A binder for the UPF0147 protein MsAm2_02490, from Methanosarcinaceae archaeon Am2, faces a chemically mixed site. Leucine and aromatic side chains lie among serine and threonine hydroxyls, carboxylates and exposed backbone, on a helical surface bordered by loops. The problem is to cover the nonpolar patches while supplying partners for the polar groups that lose their water on binding. All structures and binding outcomes described here come from computational prediction, and none is measured.

Target sequence: MATDEYNETIAQCVMELDMIANDTSVPRNIRRSVTEIISILQNDNQELFLRATSGLSILSDVSSDPNLPMHTGTLIWSILGKLETIPPEV

Starting minibinder, 92 residues: SSGRPVTLEQVRELMLSFLERQKKRYSKIGDETARKIIAAFDEVVYVLENTSDPKEWIEVIRKALSVIDPGDILYRQLMRFLRQIEILEAQQ

Predicted structure:
């Protein structure tokens, strides 16, 4: 499939995650996990599906953290949905 | 995209990491559903560590899916792995 569309999706997710990572109202452990996800999504040595799948695994854990502020949780669920659109590599 | 093909070994590594995270999470829940999921994932881990045949991986992943609510994000995450493995198996 056209990688430009999926690269744009990854870039959008990274921008939104970066906002969370710099939001001091978000607990430090969550900001640290989000920073890790950004690093995974930007790893040009990995295929897009692998990056998205690895990021989804960690982000899913973040989404269930009991200390997650509610409106940050809403944004995280939106990002999860976007990452899920990146299909398996044929 | 990196332009690099996805390999079964890369999927195995990612999947083992994913399963370890999920087993840790579900061990904290402790109810009957969580115990069934952990047991299913133990079986998947065993197969991933002891076989290199994607057909065997597909079989055990499908078995694990049968104990997970299809509406659960966990189901969709496991389906992502299954679909990639199915593509790789078909390309053998």
């Amino acid at each position: 499939m056209a990688t430009d569309e999926y690269n744009e999706t990854i870039a959008q997710c990274v921008m939104e995650l970066d906002m969370i990572a710099n939001d001091t109202s978000v607990p430090r452990n969550i900001r640290r996990s989000v920073t890790e996800i950004i690093s995974i999504l930007q790893n040009d040595n990995q295929e897009l599906f692998l990056r998205a799948t690895s990021g989804l695994s960690i982000l899913s854990d973040v989404s269930s953290d009991p200390n997650l502020p509610m409106h940050t949780g809403t944004l995280i669920w939106s990002i999860l949905g976007k990452l899920e659109t990146i299909p398996p590599e044929v | 995209s990196s332009g690099r093909p996805v390999t079964l070994e890369q999927v195995r590594e990612l999947m083992l990491s994913f399963l370890e995270r999920q087993k840790k999470r579900y061990s904290k829940i402790g109810d009957e559903t969580a115990r069934k999921i952990i047991a299913a994932f133990d079986e998947v881990v065993y197969v991933l560590e002891n076989t290199s045949d994607p057909k065997e991986w597909i079989e055990v992943i499908r078995k694990a899916l049968s104990v997970i609510d299809p509406g659960d994000i966990l189901y969709r995450q496991l389906m992502r792995f299954l679909r990639q493995i199915e593509i790789l198996e078909a390309q053998q």

The binder meets the target through its N-terminal loop and helices 1 and 4. Below, target residues are always identified as such, and all others belong to the binder. Each design is made from, and compared with, the parent sequence, meaning the best sequence up to that point.

## Design 1: F18L and R76Q

With F18L in helix 1 and R76Q in helix 4, the binder is predicted to bind much more weakly. Arg76 forms a salt bridge with target Glu84, which neutral glutamine only grazes. Leu18, like Phe18, makes marginal contact with target Ser57, while nearby Leu14 loses its packing against target Thr53. The missing charge pair is a plausible cause, although the two mutations cannot be separated. Neither is kept.

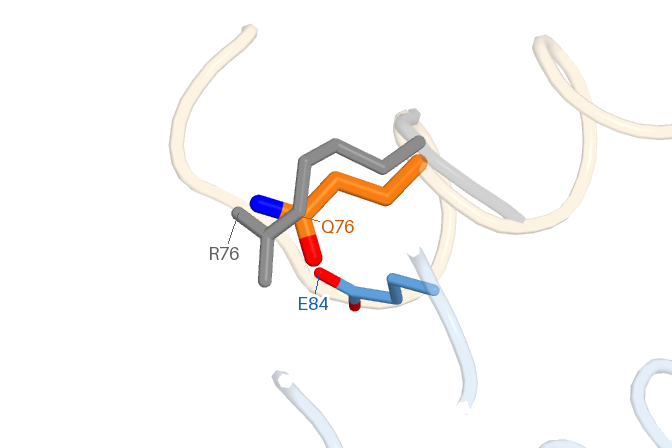
R76Q beside target Glu84, with the old side chain in gray, the new one in orange and the target residue in blue. Dashes in these pictures mark polar contacts in a single prediction; the text follows the consensus of the predictions, so the two can differ.

## Design 2: Q84G

Q84G, in helix 4, weakens predicted binding. Gln84 lies against target Phe49, Pro88 and Glu89 and hydrogen bonds to the backbone of the last, whereas glycine only brushes the first two. The binder's N-terminal loop gains contacts, including a backbone hydrogen bond between Val6 and target Glu89, but Val6 stops packing against that residue and Ile87 loses its packing with target Val90. The gains apparently cannot replace the side chain, and glycine may also destabilize the helix. The parent sequence stands.

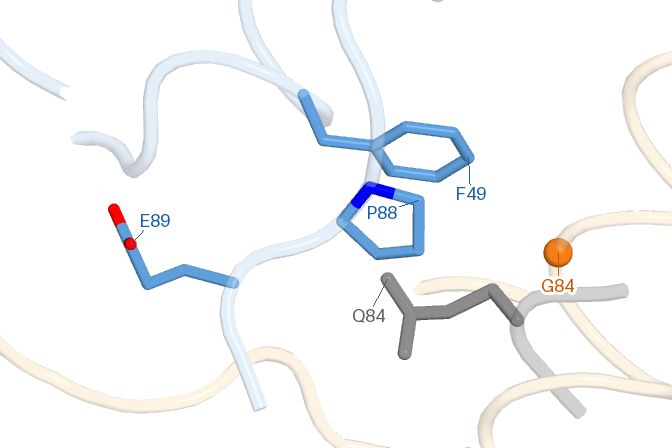
Q84G with target Phe49, Pro88 and Glu89.

## Design 3: R25Q

The helix 1 mutation R25Q leaves predicted binding essentially unchanged. Arg25 makes only glancing contact with target Asp61 and Ser64, and glutamine retains a similar contact with the aspartate. An arginine that is near a carboxylate without being firmly paired to it probably has little to lose. The mutation is not carried forward.

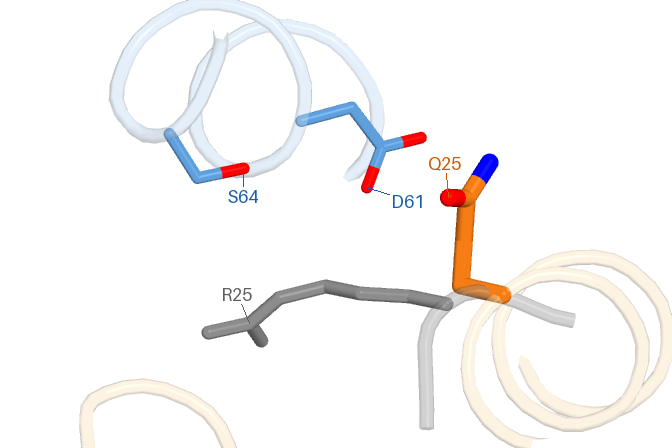
R25Q near target Asp61 and Ser64.

## Design 4: R4F and I87F

Combining R4F in the N-terminal loop with I87F in helix 4 gives a design predicted to bind far more weakly. In the parent sequence, Arg4 hydrogen bonds to the backbone of target Asn45, and Ile87 rests on target Pro88 and Val90. The mutant cannot be placed reliably, so its contacts are unknown. A phenyl ring cannot supply that hydrogen bond and may be too bulky at position 87. Both mutations are discarded.

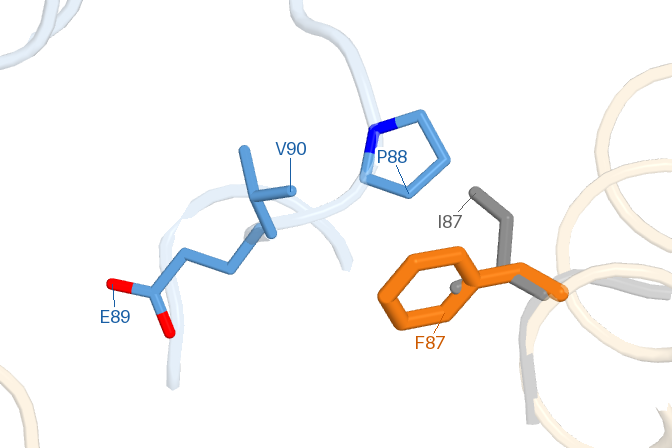
I87F with target Pro88, Glu89 and Val90.

## Design 5: V6F and R83A

V6F in the N-terminal loop and R83A in helix 4 together make predicted binding much weaker, and neither is retained. Val6 nestles among target Glu47, Leu50 and Glu89, while Arg83 scarcely reaches target Pro88. No dependable binding mode emerges for the mutant. Crowding at the more closely engaged position 6 is a reasonable suspicion, but this pair alone cannot establish it.

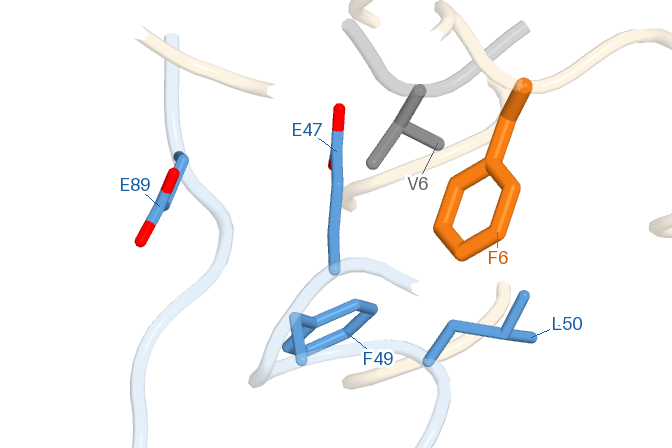
V6F among target Glu47, Phe49, Leu50 and Glu89.

## Design 6: R21A and R80H

The design carrying R21A in helix 1 and R80H in helix 4 is predicted to bind much more weakly. Arg21 lies against target Ile58 and forms a salt bridge with target Asp61. Arg80 packs against target Phe49 and Leu56 while hydrogen bonding to target Thr53 and the backbone of target Glu84 and Ile86. The mutant's placement is uncertain, but alanine cannot form a salt bridge, and histidine probably lacks the reach for the Arg80 network. Both arginines stay.

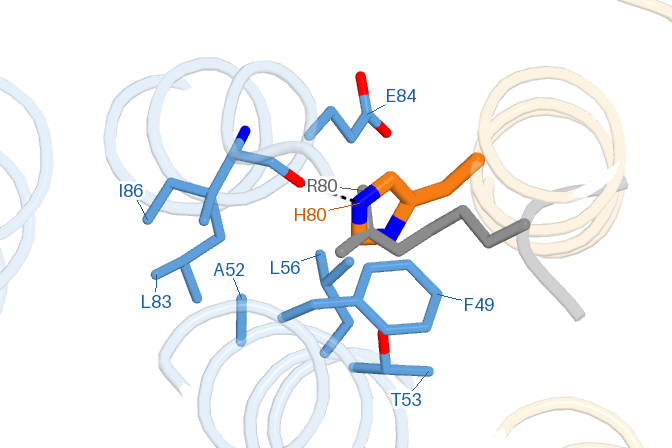
R80H with target Phe49, Thr53, Leu56, Glu84 and Ile86.

## Design 7: I87L

I87L, in helix 4, produces a large drop in predicted binding strength. Leucine keeps the packing of isoleucine against target Pro88 and Val90 and adds target Glu89. Elsewhere, Gln91 settles against target Val90, while Gln84 loses its packing with target Glu89. These modest shifts do not explain so large an effect. Because the side chains are isomers, the result suggests that shape matters here as well as hydrophobicity. Ile87 is retained.

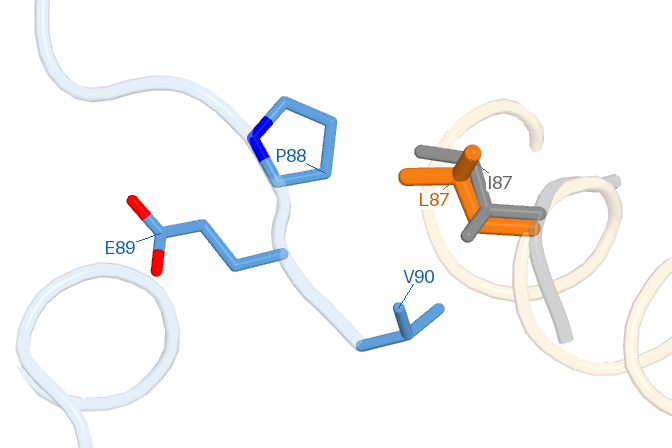
I87L beside target Pro88, Glu89 and Val90.

## Design 8: R21E and R80A

R21E with R80A is predicted to bind far more weakly, and the parent sequence is kept. No reliable complex is obtained. Glutamate at position 21 would bring a negative charge toward target Asp61, the former salt bridge partner. Alanine at position 80 would give up the side-chain hydrogen bonds and most of the surface covering target Phe49 and Leu56. Either change could account for the loss.

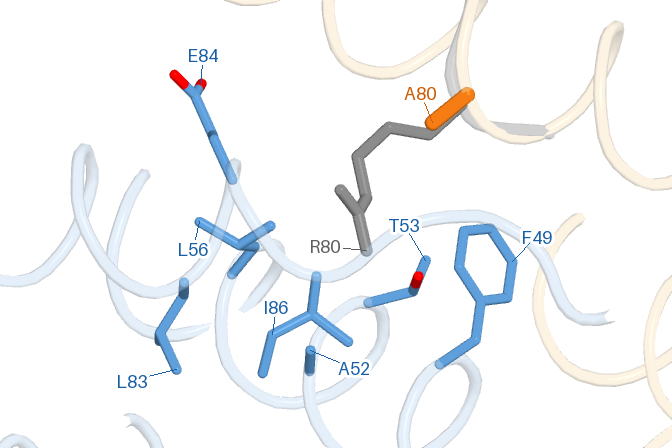
R80A, laid onto the earlier design's pose, with target Phe49, Thr53, Leu56, Glu84 and Ile86.

## Design 9: R4K and I73L

With R4K in the N-terminal loop and I73L in helix 4, the binder is predicted to bind more tightly. The hydrogen bond from Arg4 to the backbone of target Asn45 gives way to one between the Lys4 backbone and target Glu47. Ile73 contacts target Trp77 and Leu80, whereas Leu73 contacts target Ser60 and Trp77. Charge and hydrophobicity are conserved, so the gain may reflect a better local fit at either position. Both mutations enter the parent sequence.

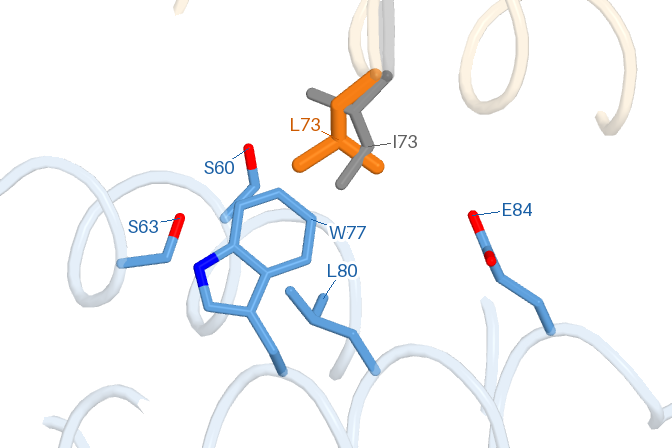
I73L with target Ser60, Ser63, Trp77, Leu80 and Glu84.

## Design 10: F18N and I87A

Introducing F18N and I87A makes predicted binding much weaker. Asn18 packs against and hydrogen bonds to target Ser57, which phenylalanine only grazes. Ala87, however, exchanges packing with target Pro88 and Val90 for faint contact with target Glu89 and Val90. Also lost are the Arg21 salt bridge to target Asp61 and the packing of Gln84 against target Pro88. These losses seem to outweigh any benefit of the new hydrogen bond, and the pair is dropped.

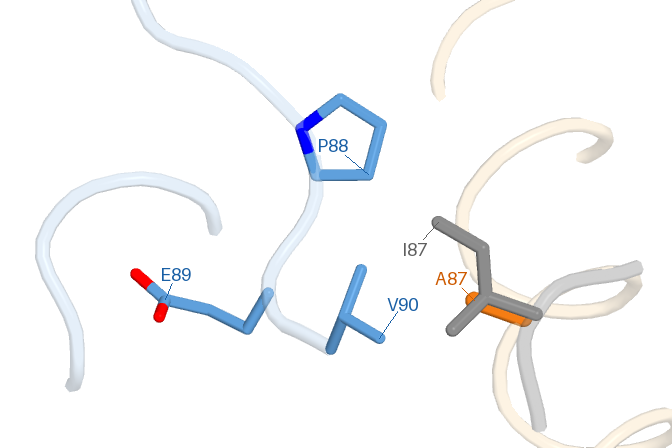
I87A with target Pro88, Glu89 and Val90.

## Design 11: Q91P

Q91P, near the end of helix 4, is predicted to bind more weakly and is not kept. Gln91 touches target Val90 only lightly, and proline makes no persistent contact with the target. So small a contact explains little. Proline lacks a backbone amide hydrogen and may disturb the last helical turn, next to Ile87.

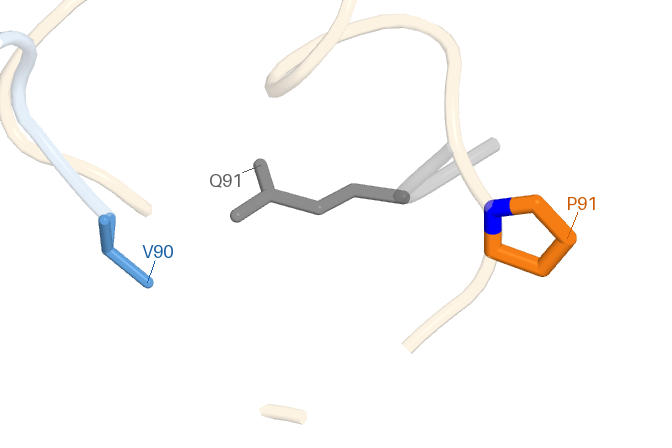
Q91P near target Val90.

## Design 12: Q10V and R80K

Predicted binding becomes far weaker when Q10V in helix 1 accompanies R80K in helix 4. In the parent sequence, Gln10 rests against target Leu50, and Arg80 links target Thr53 with the backbone of target Glu84 and Ile86. The mutant has no trustworthy orientation on the target. Lysine preserves the charge but lacks the broad, planar array of donors in a guanidinium group. Valine, shorter and less suited to helices than glutamine, may also contribute. Neither is adopted.

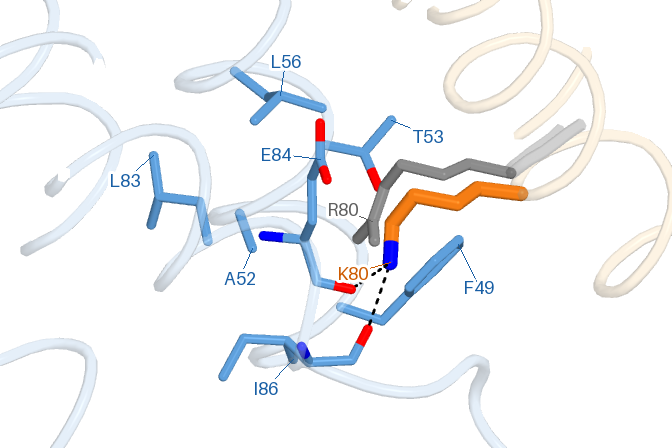
R80K among target Phe49, Thr53, Leu56, Glu84 and Ile86.

## Design 13: F18H

F18H, in helix 1, is predicted to bind more tightly and joins the parent sequence. Where Phe18 hardly meets target Ser57, His18 both packs against it and hydrogen bonds to it. The imidazole plausibly suits this spot because it keeps a flat ring while offering a polar partner to the serine. Asn18 makes the same kinds of contact in design 10, which suggests, without proving, that I87A is the main liability there.

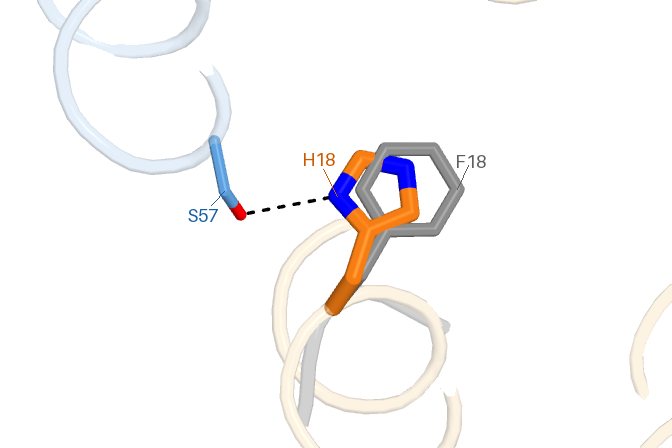
F18H beside target Ser57.

## Design 14: P5R and V6F

The adjacent loop mutations P5R and V6F give much weaker predicted binding. Pro5 has no lasting contact with the target, while Val6 fits against target Glu47, Leu50 and Glu89. The mutant complex is too uncertain for contacts to be assigned. Sharing V6F with design 5 points toward the phenylalanine, although removing proline could also loosen the loop. The parent sequence is unchanged.

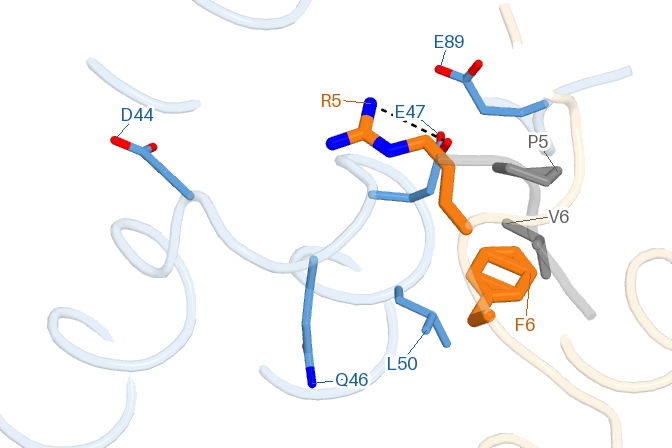
V6F and P5R with target Asp44, Gln46, Glu47, Leu50 and Glu89.

## Design 15: S66T and Q91R

With S66T in helix 3 and Q91R in helix 4, the design is predicted to bind about as tightly as the parent sequence. Neither serine nor threonine at position 66 engages the target steadily. Arg91 lies more fully against target Val90 than glutamine does, Val6 gains a backbone hydrogen bond to target Glu89, and Leu73 gains packing against target Trp77, absent from the current parent's model. The added contacts bring no evident advantage, and neither mutation is kept.

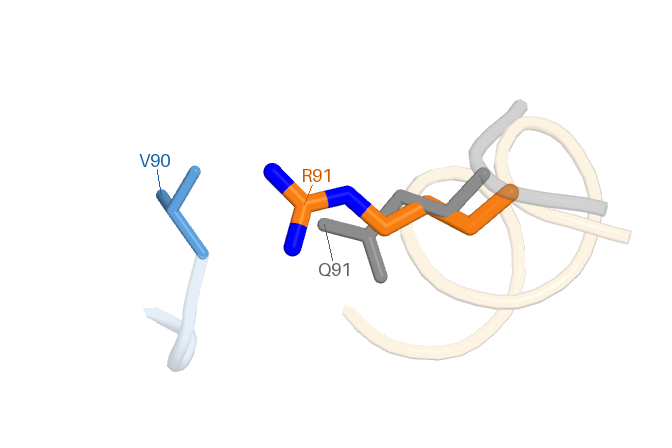
Q91R beside target Val90.

## Design 16: R21S and R76A

R21S and R76A together are predicted to bind much more weakly. Ser21 hydrogen bonds to target Asp61 but gives up the salt bridge and the packing against target Ile58 and Asp61. Ala76 only skims target Glu84, so that salt bridge disappears too. Gln77 also trades its hydrogen bonds to target Ser60 and the backbone of target Leu56 for one to the backbone of target Thr53. Lost charge pairing is the likely cause, though each position's share is unknown. Both mutations are set aside.

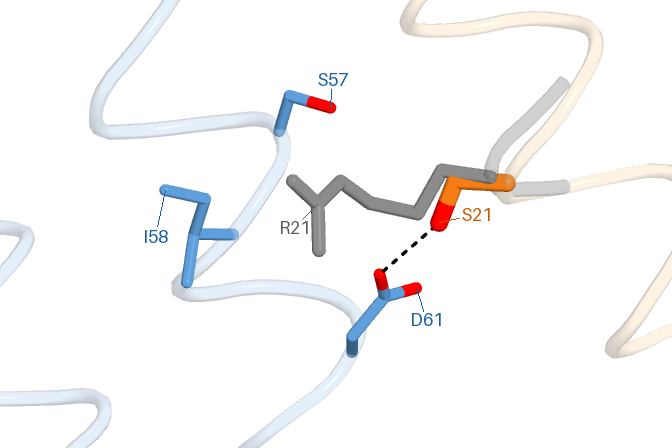
R21S with target Ser57, Ile58 and Asp61.

## Design 17: R21T and Q84W

Pairing R21T with Q84W greatly weakens predicted binding, and the parent sequence remains. The mutant cannot be positioned with confidence. Threonine cannot reproduce the Arg21 salt bridge to target Asp61. Tryptophan may be too large for the space that Gln84 occupies among target Phe49, Pro88 and Glu89, and may miss its hydrogen bond to the target backbone.

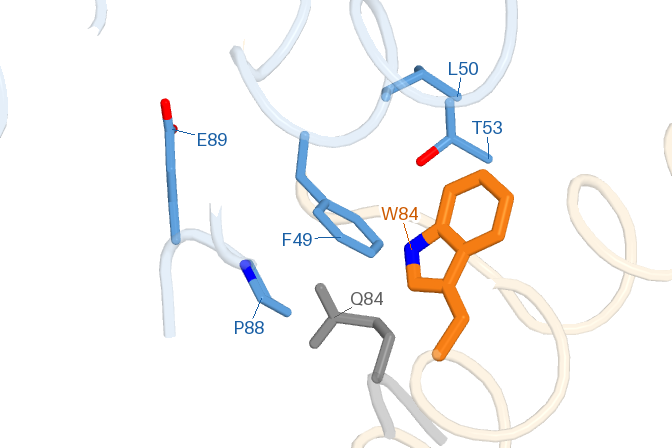
Q84W among target Phe49, Leu50, Thr53, Pro88 and Glu89.

## Design 18: V6F

V6F on its own is predicted to bind far more weakly. The valine contacts with target Glu47, Leu50 and Glu89 give way to a complex with no well-defined arrangement, suggesting that this space cannot accept an aromatic ring. V6F could therefore suffice to explain designs 5 and 14, leaving the effects of R83A and P5R unresolved. Val6 is retained.

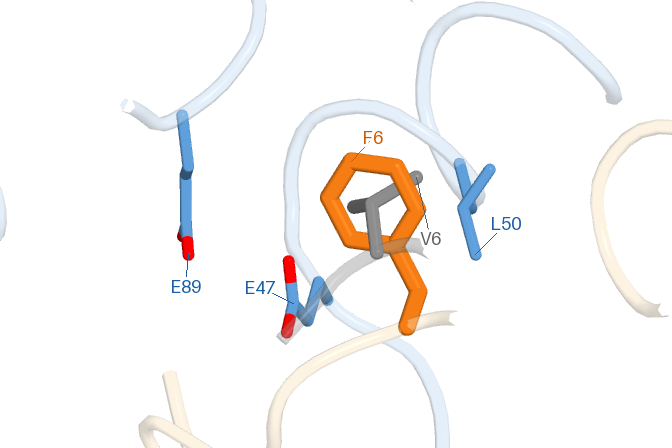
V6F with target Glu47, Leu50 and Glu89.

## Design 19: S1H and V6Q

S1H and V6Q, both in the N-terminal loop, yield much weaker predicted binding and are not carried forward. Ser1 makes only slight contact with target Thr3, whereas Val6 is closely packed. The mutant has no reliable bound geometry. A longer, polar glutamine probably fits poorly against target Leu50, consistent with a need for a compact nonpolar side chain, although an effect of S1H cannot be excluded.

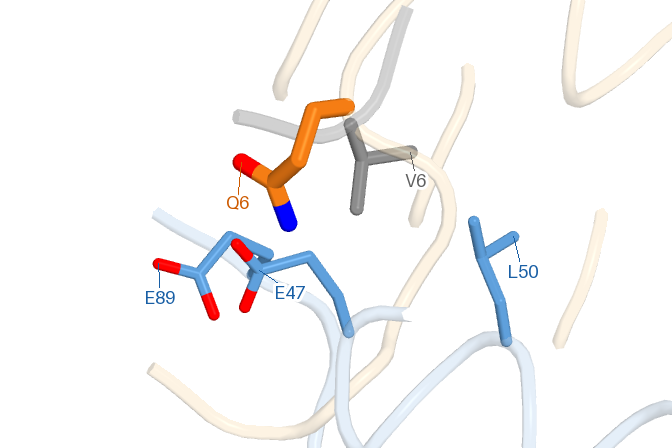
V6Q, laid onto the earlier design's pose, with target Glu47, Leu50 and Glu89.

## Final sequence and interface preferences

The best sequence is design 13, which carries R4K, F18H and I73L. It is predicted to bind much more tightly than the starting minibinder, and its interface is modelled with confidence.

Final sequence: SSGKPVTLEQVRELMLSHLERQKKRYSKIGDETARKIIAAFDEVVYVLENTSDPKEWIEVIRKALSVIDPGDLLYRQLMRFLRQIEILEAQQ

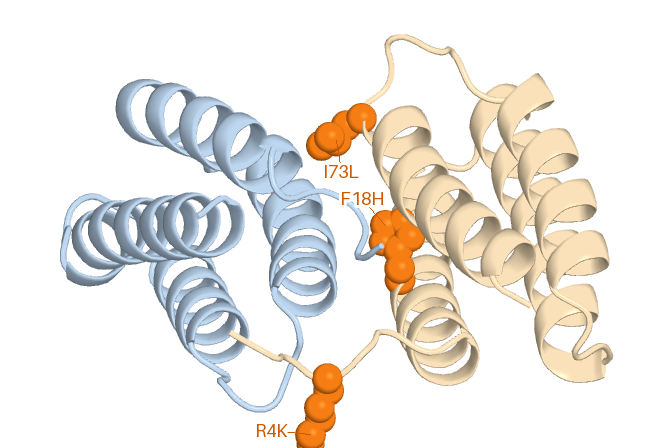
The final complex, with the target in pale blue, the binder in pale orange and the side chains changed by R4K, F18H and I73L as orange spheres.

The predictions favor a binder that answers the target's polar groups individually. Histidine at position 18, facing target Ser57, is the only improvement traced to a single mutation. Arg21 and Arg76 pair with target Asp61 and Glu84, respectively, and Arg80 combines nonpolar packing with hydrogen bonds to target Thr53 and the target backbone. Every design replacing any of these arginines is predicted to bind much more weakly, although none of the replacements is tested alone. Arg25 also pairs with target Asp61 in the final model, but tolerates glutamine in the starting sequence.

Against the target's loops, the predictions favor a close steric fit: compact valine at position 6, glutamine at 84 for packing and a hydrogen bond to the target backbone, and β-branched isoleucine at 87. Lys4 and Leu73 are favored as a pair, with the leucine lying against target Ser60 and Leu80 in the final model. Gln10, Leu14, Gln77 and Phe81 complete the interface along the target's helix, though their individual contributions are untested. The modelled outcomes argue against removing the arginines at 21, 76 and 80, enlarging Val6, reshaping Ile87 even conservatively, and placing glycine at 84 or proline at 91.